Target, galactoside O-acetyltransferase from Hyphomicrobiales (possibly a single domain): MPVYVWSRLKMLVLSHGGRPKINGRVWFRGYGTLMFGDGVVIDASRCPVELHVERGARLEIGNGVVISSGASLEATGAVVVGDGCRIGAFCKILDNNFHPLRGDRLVQPKPVPVRIGANVVLEDNVILLPGARLGDNVRVQAGSVVSRAIPPDAVVSGFPARVVGRAGPRS

Starting design, an 81-residue minibinder: DDDEEFLRLIVDKLRNGEASKEMLEAAIEVLKEIGDKGPEYKEVASSLYKAIIENFDDEELKKEADQVYKEYYDDKGEPKQ

Computed backbone of the complex, before any changes:
């Protein structure tokens, strides 16, 4: 596993801030800036977690975030995850769409930042696309795809994701 | 090359006393990996090896680094294969 061997060294040197507790393997690609808050847990025990940060890009993971197996986070500009979030298994978060148009692969689309507020829950298999902005306490139900702003406290579902309810009151 | 540039950053950290034991252990694994890739990394591999040997007092890790390096490079720093 060549990428794993390099990823271990790259994580020690290129990540900043706190030291996440990692169970399993993390594949770190690219040479950009990776920031961790305190108390981050990456549970990759079932499937590797991929963190891809292009040179000049930024991936910020807030305090107490839990990232589950098979999740893939890709920043070619900026991806910011607020404190206390839970990122479910096989979630995909990307700030850039690499969609070729009939062989036109020479122009890379500009990234649109993805920003996730505090205490957001992404259930399993959620996809956040460029421009997604989630308010605090949002819950994204399993399998949903989000590409727009979601107000705080919303529960959203579907493709495209729609508000289907509100998160319970915080006691 | 981004990989070579990164490894030269590691060499600098070793020389400046800015490397942890954990970083050194991971760097030895990478040294083995680049030996498998062929001669394009021979100069940075030599620099990394020398930085490990010259800047750490951990005899077990120095032995490991020496064994890994000499598996791929002769005493002139040239690939054995």
């Amino acid at each position: 596993m060549p990428v794993y061997v390099w990823s271990r060294l790259k994580m020690l040197v290129l990540s900043h801030g706190g030291r996440p507790k990692i169970n399993g393997r993390v594949w770190f690609r690219g040479y950009g800036t990776l920031m961790f808050g305190d108390g981050v847990v990456i549970d990759a025990s079932r499937c590797p977690v991929e963190l891809h940060v292009e040179r000049g890009a930024r991936l910020e993971i807030g305090n107490g975030v839990v990232i589950s197996s098979g999740a893939s986070l890709e920043a070619t500009g900026a991806v910011v995850v607020g404190d206390g979030c839970r990122i479910g298994a096989f979630c995909k978060i990307l700030d850039n769409n690499f969609h070729p148009l009939r062989g036109d692969r020479l122009v890379q689309p500009k990234p649109v930042p993805v920003r996730i507020g505090a205490n957001v829950v992404l259930e399993d298999n959620v996809i956040l696309l460029p421009g997604a902005r989630l308010g605090d306490n949002v819950r994204v139900q399993a399998g949903s795809v989000v590409s727009r702003a979601i107000p705080p406290d919303a529960v959203v579902s579907g493709f495209p994701a729609r508000v289907v309810g509100r998160a319970g009151p915080r006691s | 090359d981004d990989d070579e540039e990164f490894l030269r950053l590691i060499v600098d950290k070793l020389r400046n006393g800015e490397a942890s034991k954990e970083m050194l252990e991971a760097a030895i694994e990478v040294l083995k990996e680049i030996g498998d890739k062929g001669p394009e990394y021979k100069e940075v591999a030599s620099s990394l090896y020398k930085a490990i040997i010259e800047n750490f007092d951990d005899e077990e890790l120095k032995k490991e680094a020496d064994q890994v390096y000499k598996e791929y490079y002769d005493d002139k720093g040239e690939p054995k294969q």

The site centred on a helical stretch of the target bearing Val5, Trp6, Arg8, Leu9, Lys10, Leu12, Val13 and Leu14, bordered by its loop residues Met1, Pro2, Arg19, Tyr31 and Arg55. The binder lay against it with helices 1 and 2. All structures and outcomes here were computed, and none rests on a binding measurement.

Below, residues belong to the binder unless marked as the target's. Each step modified the running best, and its mutations were carried forward only where stated.

## Step 1

In p.Met23Ile+p.Tyr41Leu, the mutations replaced a helix 2 methionine resting on target Val13 and a loop tyrosine without steady contact. The binder's predicted hold on the target was essentially unchanged. Ile23 reached target Leu12 as well as Val13, and Leu41 met target Trp6, but this extra nonpolar contact brought no evident benefit.

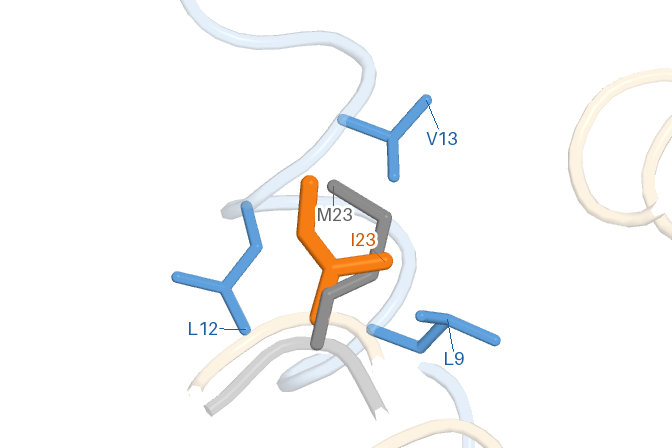
p.Met23Ile beside target Leu9, Leu12 and Val13, with the old side chain gray, the new one orange and target residues blue. Here and below, any dashes link polar atoms that lie close in one sampled model; the description keeps to bonds found in a majority of the models.

## Step 2

Both mutations of p.Asp2Thr+p.Leu7Arg fell in helix 1, where Asp2 had touched target Tyr31 and paired with target Arg55, and Leu7 had packed against target Trp6. The prediction was a large regression from the running best. No reliable binding arrangement emerged. Removing an acid and placing a positive charge in a nonpolar contact could each have been costly.

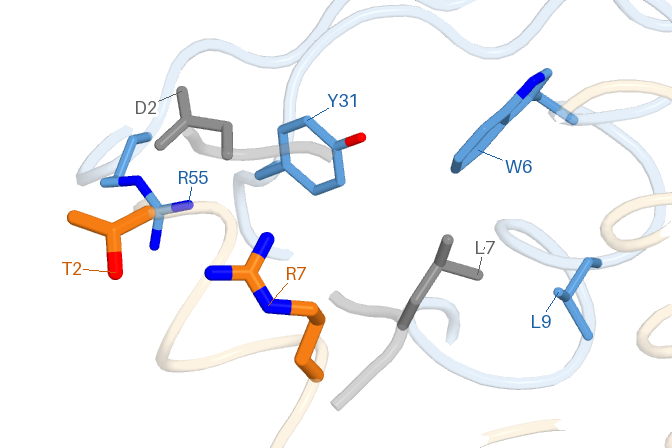
p.Asp2Thr+p.Leu7Arg superposed on the earlier pose, with target Trp6, Leu9, Tyr31 and Arg55.

## Step 3

The pair p.Asp3Glu+p.Glu33Asp lengthened one acid and shortened another. Asp3 had touched target Trp6 and hydrogen-bonded to target Tyr31, while Glu33 had leaned on target Pro2 and Trp6. The complex was predicted to be more stable, and this variant became the running best. Glu3 kept the tryptophan contact without the tyrosine bond, and Asp33 formed a hydrogen bond to target Trp6. The shorter acid may have been better placed to meet the indole NH, although neither mutation was tested alone.

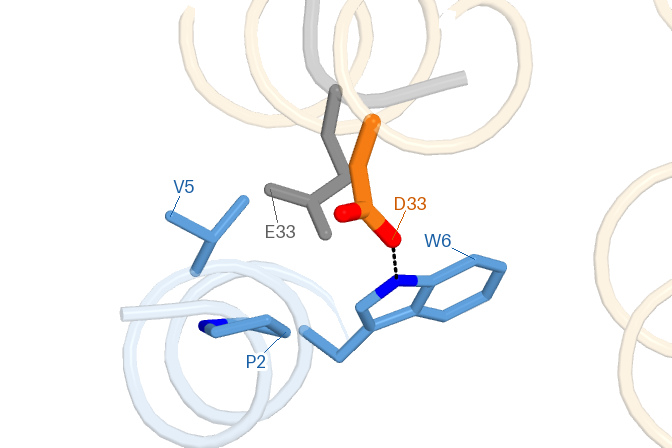
p.Glu33Asp beside target Pro2, Val5 and Trp6.

## Step 4

With p.Asp2Leu+p.Glu3Met, nonpolar side chains replaced the acid contacting target Tyr31 and Arg55 and the acid lying against target Trp6. The modelled hold was much weaker. The binder could not be placed with confidence, suggesting that this end of helix 1 needed negative charge or polar groups more than added hydrophobic surface.

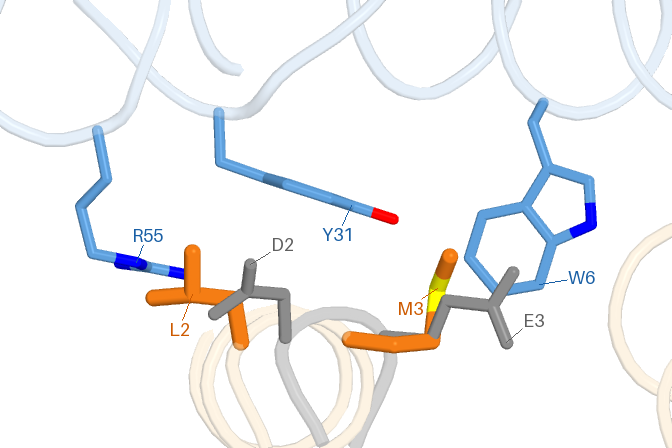
p.Asp2Leu+p.Glu3Met superposed on the earlier pose, with target Trp6, Tyr31 and Arg55.

## Step 5

The variant p.Leu9Met+p.Glu29Thr altered two peripheral residues: Leu9 had grazed target Val13, and Glu29 had grazed target Val5 and Arg8. It was predicted to be about level with the running best. Met9 brushed target Val13 and Leu14, and Thr29 only target Val5. Such marginal contacts probably contributed little either way.

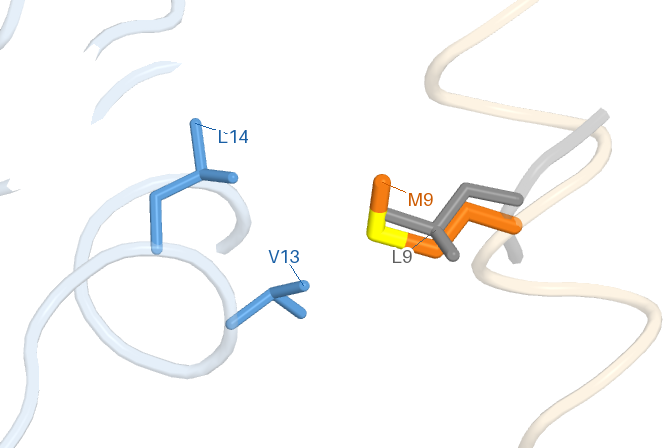
p.Leu9Met beside target Val13 and Leu14.

## Step 6

In p.Glu5Gly+p.Ala27Val, the affected residues had formed a salt bridge with target Arg55 and packed against target Leu9, respectively. The complex was expected to be about as stable as before. Gly5 made no lasting contact, while Val27 still met target Leu9. The salt bridge appeared dispensable in this setting, unless the larger valine offset its loss.

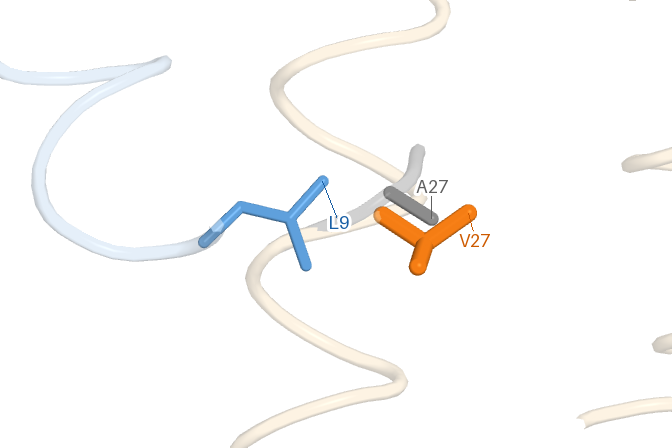
p.Ala27Val beside target Leu9.

## Step 7

The mutations p.Glu3Asp+p.Leu7Asn changed two helix 1 residues that both lay against target Trp6. The predicted hold was far weaker, and no dependable pose was found. Because the starting design had accommodated Asp3, the likelier cause was Asn7, a polar amide with low helix propensity in place of a leucine covering the indole ring.

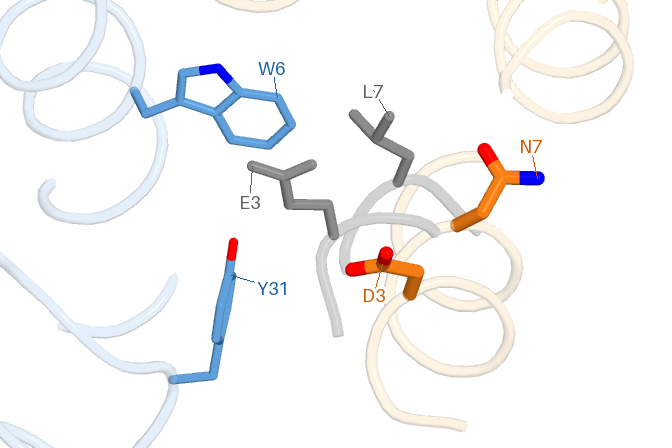
p.Glu3Asp+p.Leu7Asn superposed on the earlier pose, with target Trp6 and Tyr31.

## Step 8

The pair p.Asp2Glu+p.Gly38Tyr extended the acid contacting target Tyr31 and Arg55 and added a ring at a loop position without steady contact. The prediction was an improvement, and the variant became the running best. Glu2 stayed on target Tyr31 but lacked the salt bridge, and Tyr38 packed against target Pro2. Elsewhere, Glu3 gained packing on target Tyr31, Glu29 paired with target Arg8, and Phe6 left target Trp6. Aromatic rings pack well on proline, but the gain could have come from either mutation or these accompanying shifts.

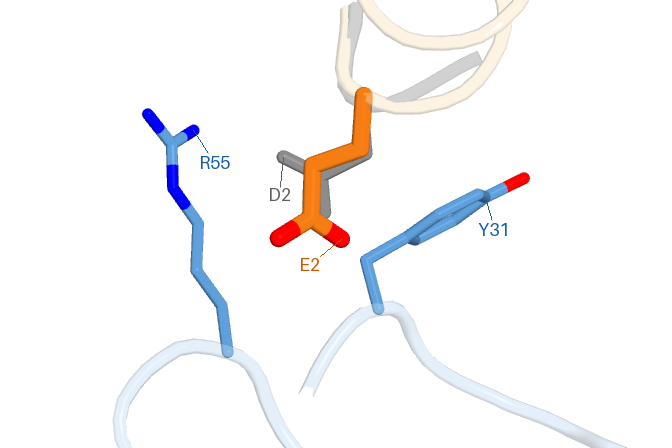
p.Asp2Glu beside target Tyr31 and Arg55.

## Step 9

With p.Lys13Leu+p.Tyr41Leu, leucines replaced a helix 1 lysine lying on target Val13 and the loop tyrosine that had no steady contact. The complex was predicted to be less stable. Leu13 kept the valine contact, and Leu41 this time found no steady partner. Phe6 regained target Trp6 while Glu3 lost its packing on target Tyr31, so a small shift of helix 1 may have been responsible.

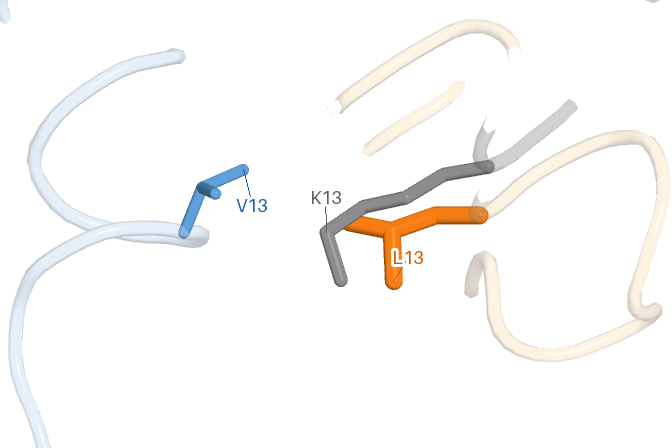
p.Lys13Leu beside target Val13.

## Step 10

The variant p.Glu3Ile+p.Tyr38Phe removed two polar groups. Glu3 had packed against target Trp6 and Tyr31 and, in this running best, hydrogen-bonded to the latter; Tyr38 had rested on target Pro2. The computed hold was weaker. Ile3 retained only target Trp6, and Phe38 moved to target Met1. New packing of Phe6 on target Trp6 and Leu9 on target Val13 apparently failed to make up for the lost tyrosine and proline contacts.

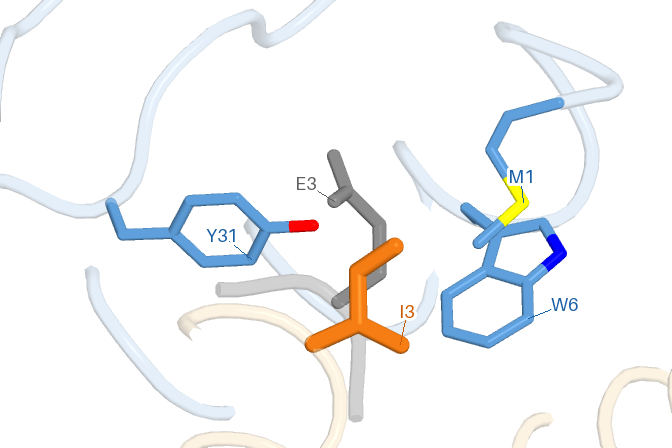
p.Glu3Ile beside target Met1, Trp6 and Tyr31.

## Step 11

Both mutations of p.Met23Ile+p.Gly35Ala lay in helix 2, where Met23 had touched target Val13 and Gly35 had no steady partner. The prediction was a regression from the running best. Ile23 again contacted target Leu12 and Val13, Ala35 made no lasting contact, and the bridge from Glu29 to target Arg8 disappeared. That loss may have mattered, but could not be assigned to either mutation.

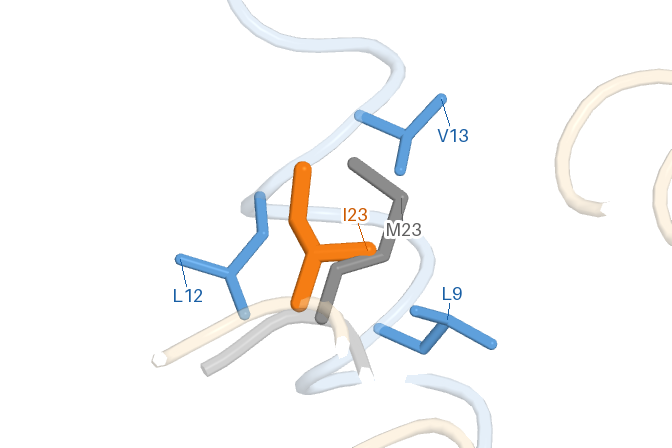
p.Met23Ile beside target Leu9, Leu12 and Val13.

## Step 12

The pair p.Ile10Val+p.Glu64Leu trimmed a helix 1 residue packed against target Leu9 and Val13 and replaced a helix 4 acid outside the interface. The modelled complex was about as stable as before. Val10 kept only target Leu9, and Leu64 remained out of contact. The binder's Leu9 settled on target Val13, possibly compensating for the missing methyl group.

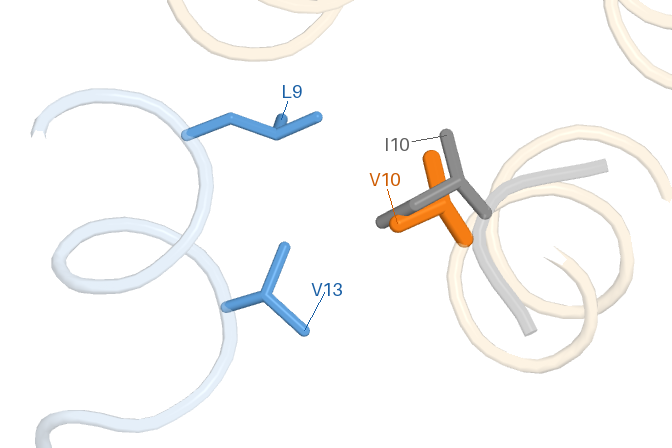
p.Ile10Val beside target Leu9 and Val13.

## Step 13

In p.Lys13Leu+p.Met23Ile, two flexible residues bordering target Val13 became branched ones. The predicted hold was much weaker. Both still touched that valine, and Ile23 added target Leu12. Glu2 gained a salt bridge to target Lys10 and a backbone hydrogen bond to target Tyr31, and Phe6 regained target Trp6. However, Glu3, Phe6 and Ile10 lost their packing on target Tyr31, Leu14 and Val13, respectively. Together, the branched side chains may have displaced helix 1.

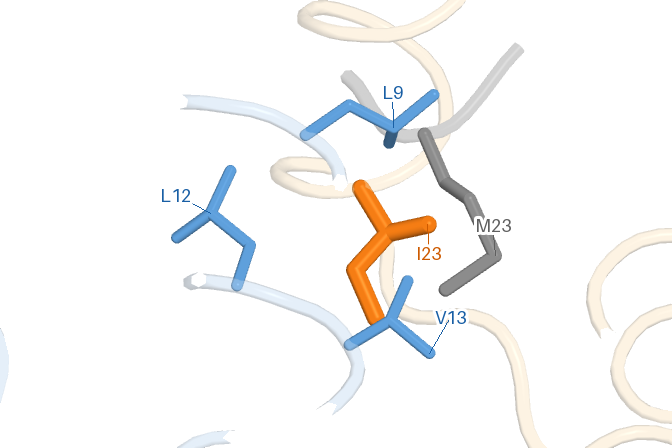
p.Met23Ile beside target Leu9, Leu12 and Val13.

## Step 14

The mutations p.Glu29Trp+p.Ile34Phe put aromatic rings on helix 2, where Glu29 had paired with target Arg8 and Ile34 had packed against target Trp6. The prediction was a steep regression, with no trustworthy placement of the binder. Since threonine had earlier been tolerated at position 29, crowding by one or both rings seemed likelier than charge loss alone.

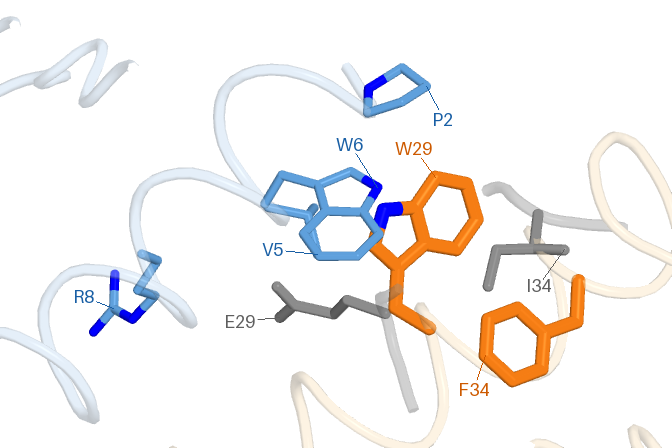
p.Glu29Trp+p.Ile34Phe superposed on the earlier pose, with target Pro2, Val5, Trp6 and Arg8.

## Step 15

The variant p.Glu2Arg+p.Asp33Glu reversed the charge beside target Tyr31 and lengthened the aspartate that had hydrogen-bonded to target Trp6 and touched target Pro2 and Val5. The complex was expected to be far less stable. Arg2 stayed on target Tyr31 but lay close to target Arg55, and Glu33 kept only target Val5. Ile34 and Tyr41 met target Met1, Phe6 replaced Ile34 on target Trp6, and Glu3 lost its packing on target Tyr31. Charge repulsion and the missing hydrogen bond were both plausible causes.

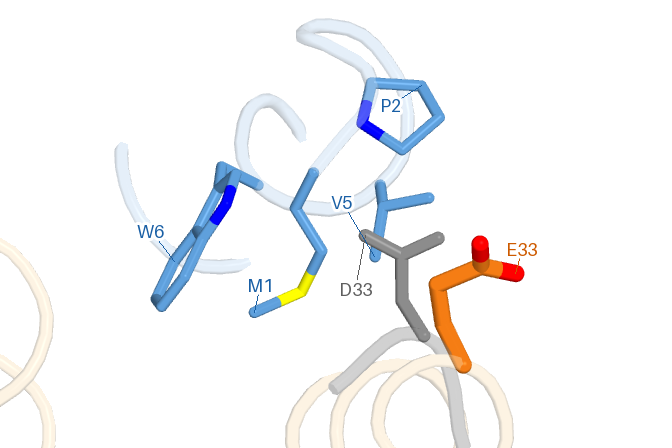
p.Asp33Glu beside target Met1, Pro2, Val5 and Trp6.

## Step 16

With p.Glu5Lys+p.Glu22Asp, the mutations affected the partner of target Arg55 and a helix 2 acid that had paired with target Arg19 and touched target Leu12. The modelled hold was much weaker. Lys5 only skimmed target Arg55, whereas Asp22 kept both contacts and added a bridge to target Arg8. Glu29 lost its own bridge to that arginine, and Glu3 its packing on target Tyr31. As glycine had been tolerated at position 5, the introduced positive charge was a likelier liability than the broken Glu5 bridge.

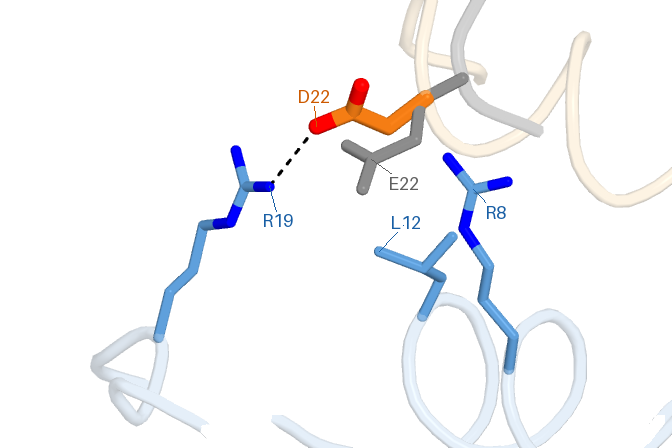
p.Glu22Asp beside target Arg8, Leu12 and Arg19.

## Step 17

The pair p.Val30Thr+p.Tyr38Arg replaced a helix 2 valine set among target Val5, Trp6 and Leu9, and the ring on target Pro2. The prediction was a large regression from the running best. Thr30 lost target Val5, Arg38 merely brushed target Trp6, and Glu3 and Ile34 no longer packed on target Tyr31 and Trp6, respectively. A hydroxyl in a nonpolar cluster and the loss of the ring may both have loosened the interface.

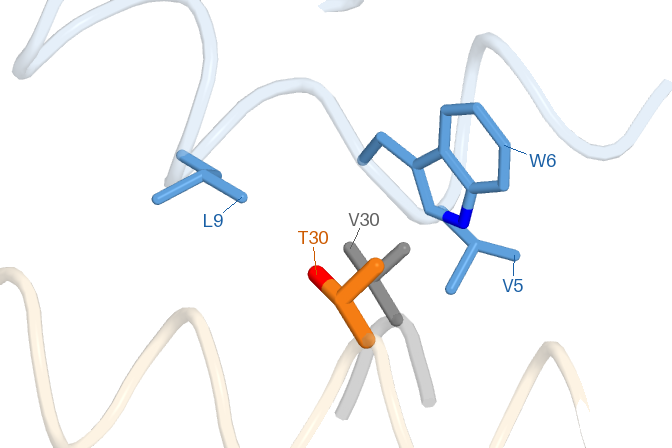
p.Val30Thr beside target Val5, Trp6 and Leu9.

## Step 18

In p.Glu22Ser+p.Glu25Ser, serines replaced the helix 2 acids paired with target Arg19 and Arg8, the first of which had also touched target Leu12. The complex was predicted to be far less stable, and its arrangement was uncertain. Short, neutral serines could not form these salt bridges and may also have weakened the helix.

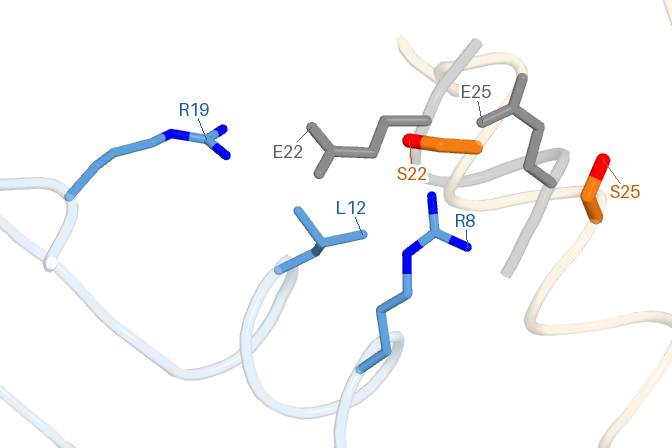
p.Glu22Ser+p.Glu25Ser superposed on the earlier pose, with target Arg8, Leu12 and Arg19.

## Final design and preferences of the site

The overall best came from step 8 and carried p.Asp2Glu+p.Asp3Glu+p.Glu33Asp+p.Gly38Tyr. It was predicted to bind far better than the starting design, with a confidently modelled interface.

Final sequence: DEEEEFLRLIVDKLRNGEASKEMLEAAIEVLKDIGDKYPEYKEVASSLYKAIIENFDDEELKKEADQVYKEYYDDKGEPKQ

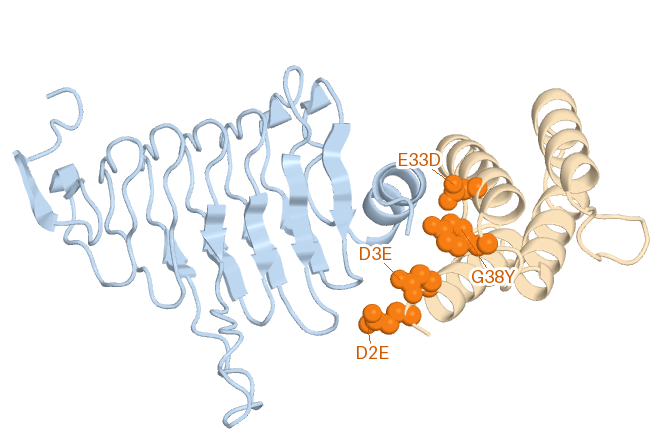
The final complex, with the target pale blue, the binder pale orange and side chains differing from the start as orange spheres.

The predictions favored a nonpolar centre ringed by acids, although the paired mutations left individual contributions uncertain. Phe6, Leu7, Ile10, Met23, Ala26, Val30 and Ile34 covered the target's hydrophobic helix face, notably its Trp6, Leu9 and Val13, with the flexible Lys13 alongside. Around this centre, the favored residues were glutamates at 2 and 3 against target Tyr31, glutamate at 5 near target Arg55, and acids at 22, 25 and 29 facing target Arg19 and Arg8. A short aspartate at 33 hydrogen-bonded to target Trp6, and tyrosine at 38 covered target Pro2.

The predictions disfavored variants with positive charge at 2, 5, 7 or 38, polar side chains at 7 or 30, nonpolar ones at 2 or 3, or serines at both 22 and 25. They also argued against paired aromatics at 29 and 34 and paired branched residues at 13 and 23. Added hydrophobic contact was not enough to improve predicted binding if it came at the expense of the existing packing and polar pairings.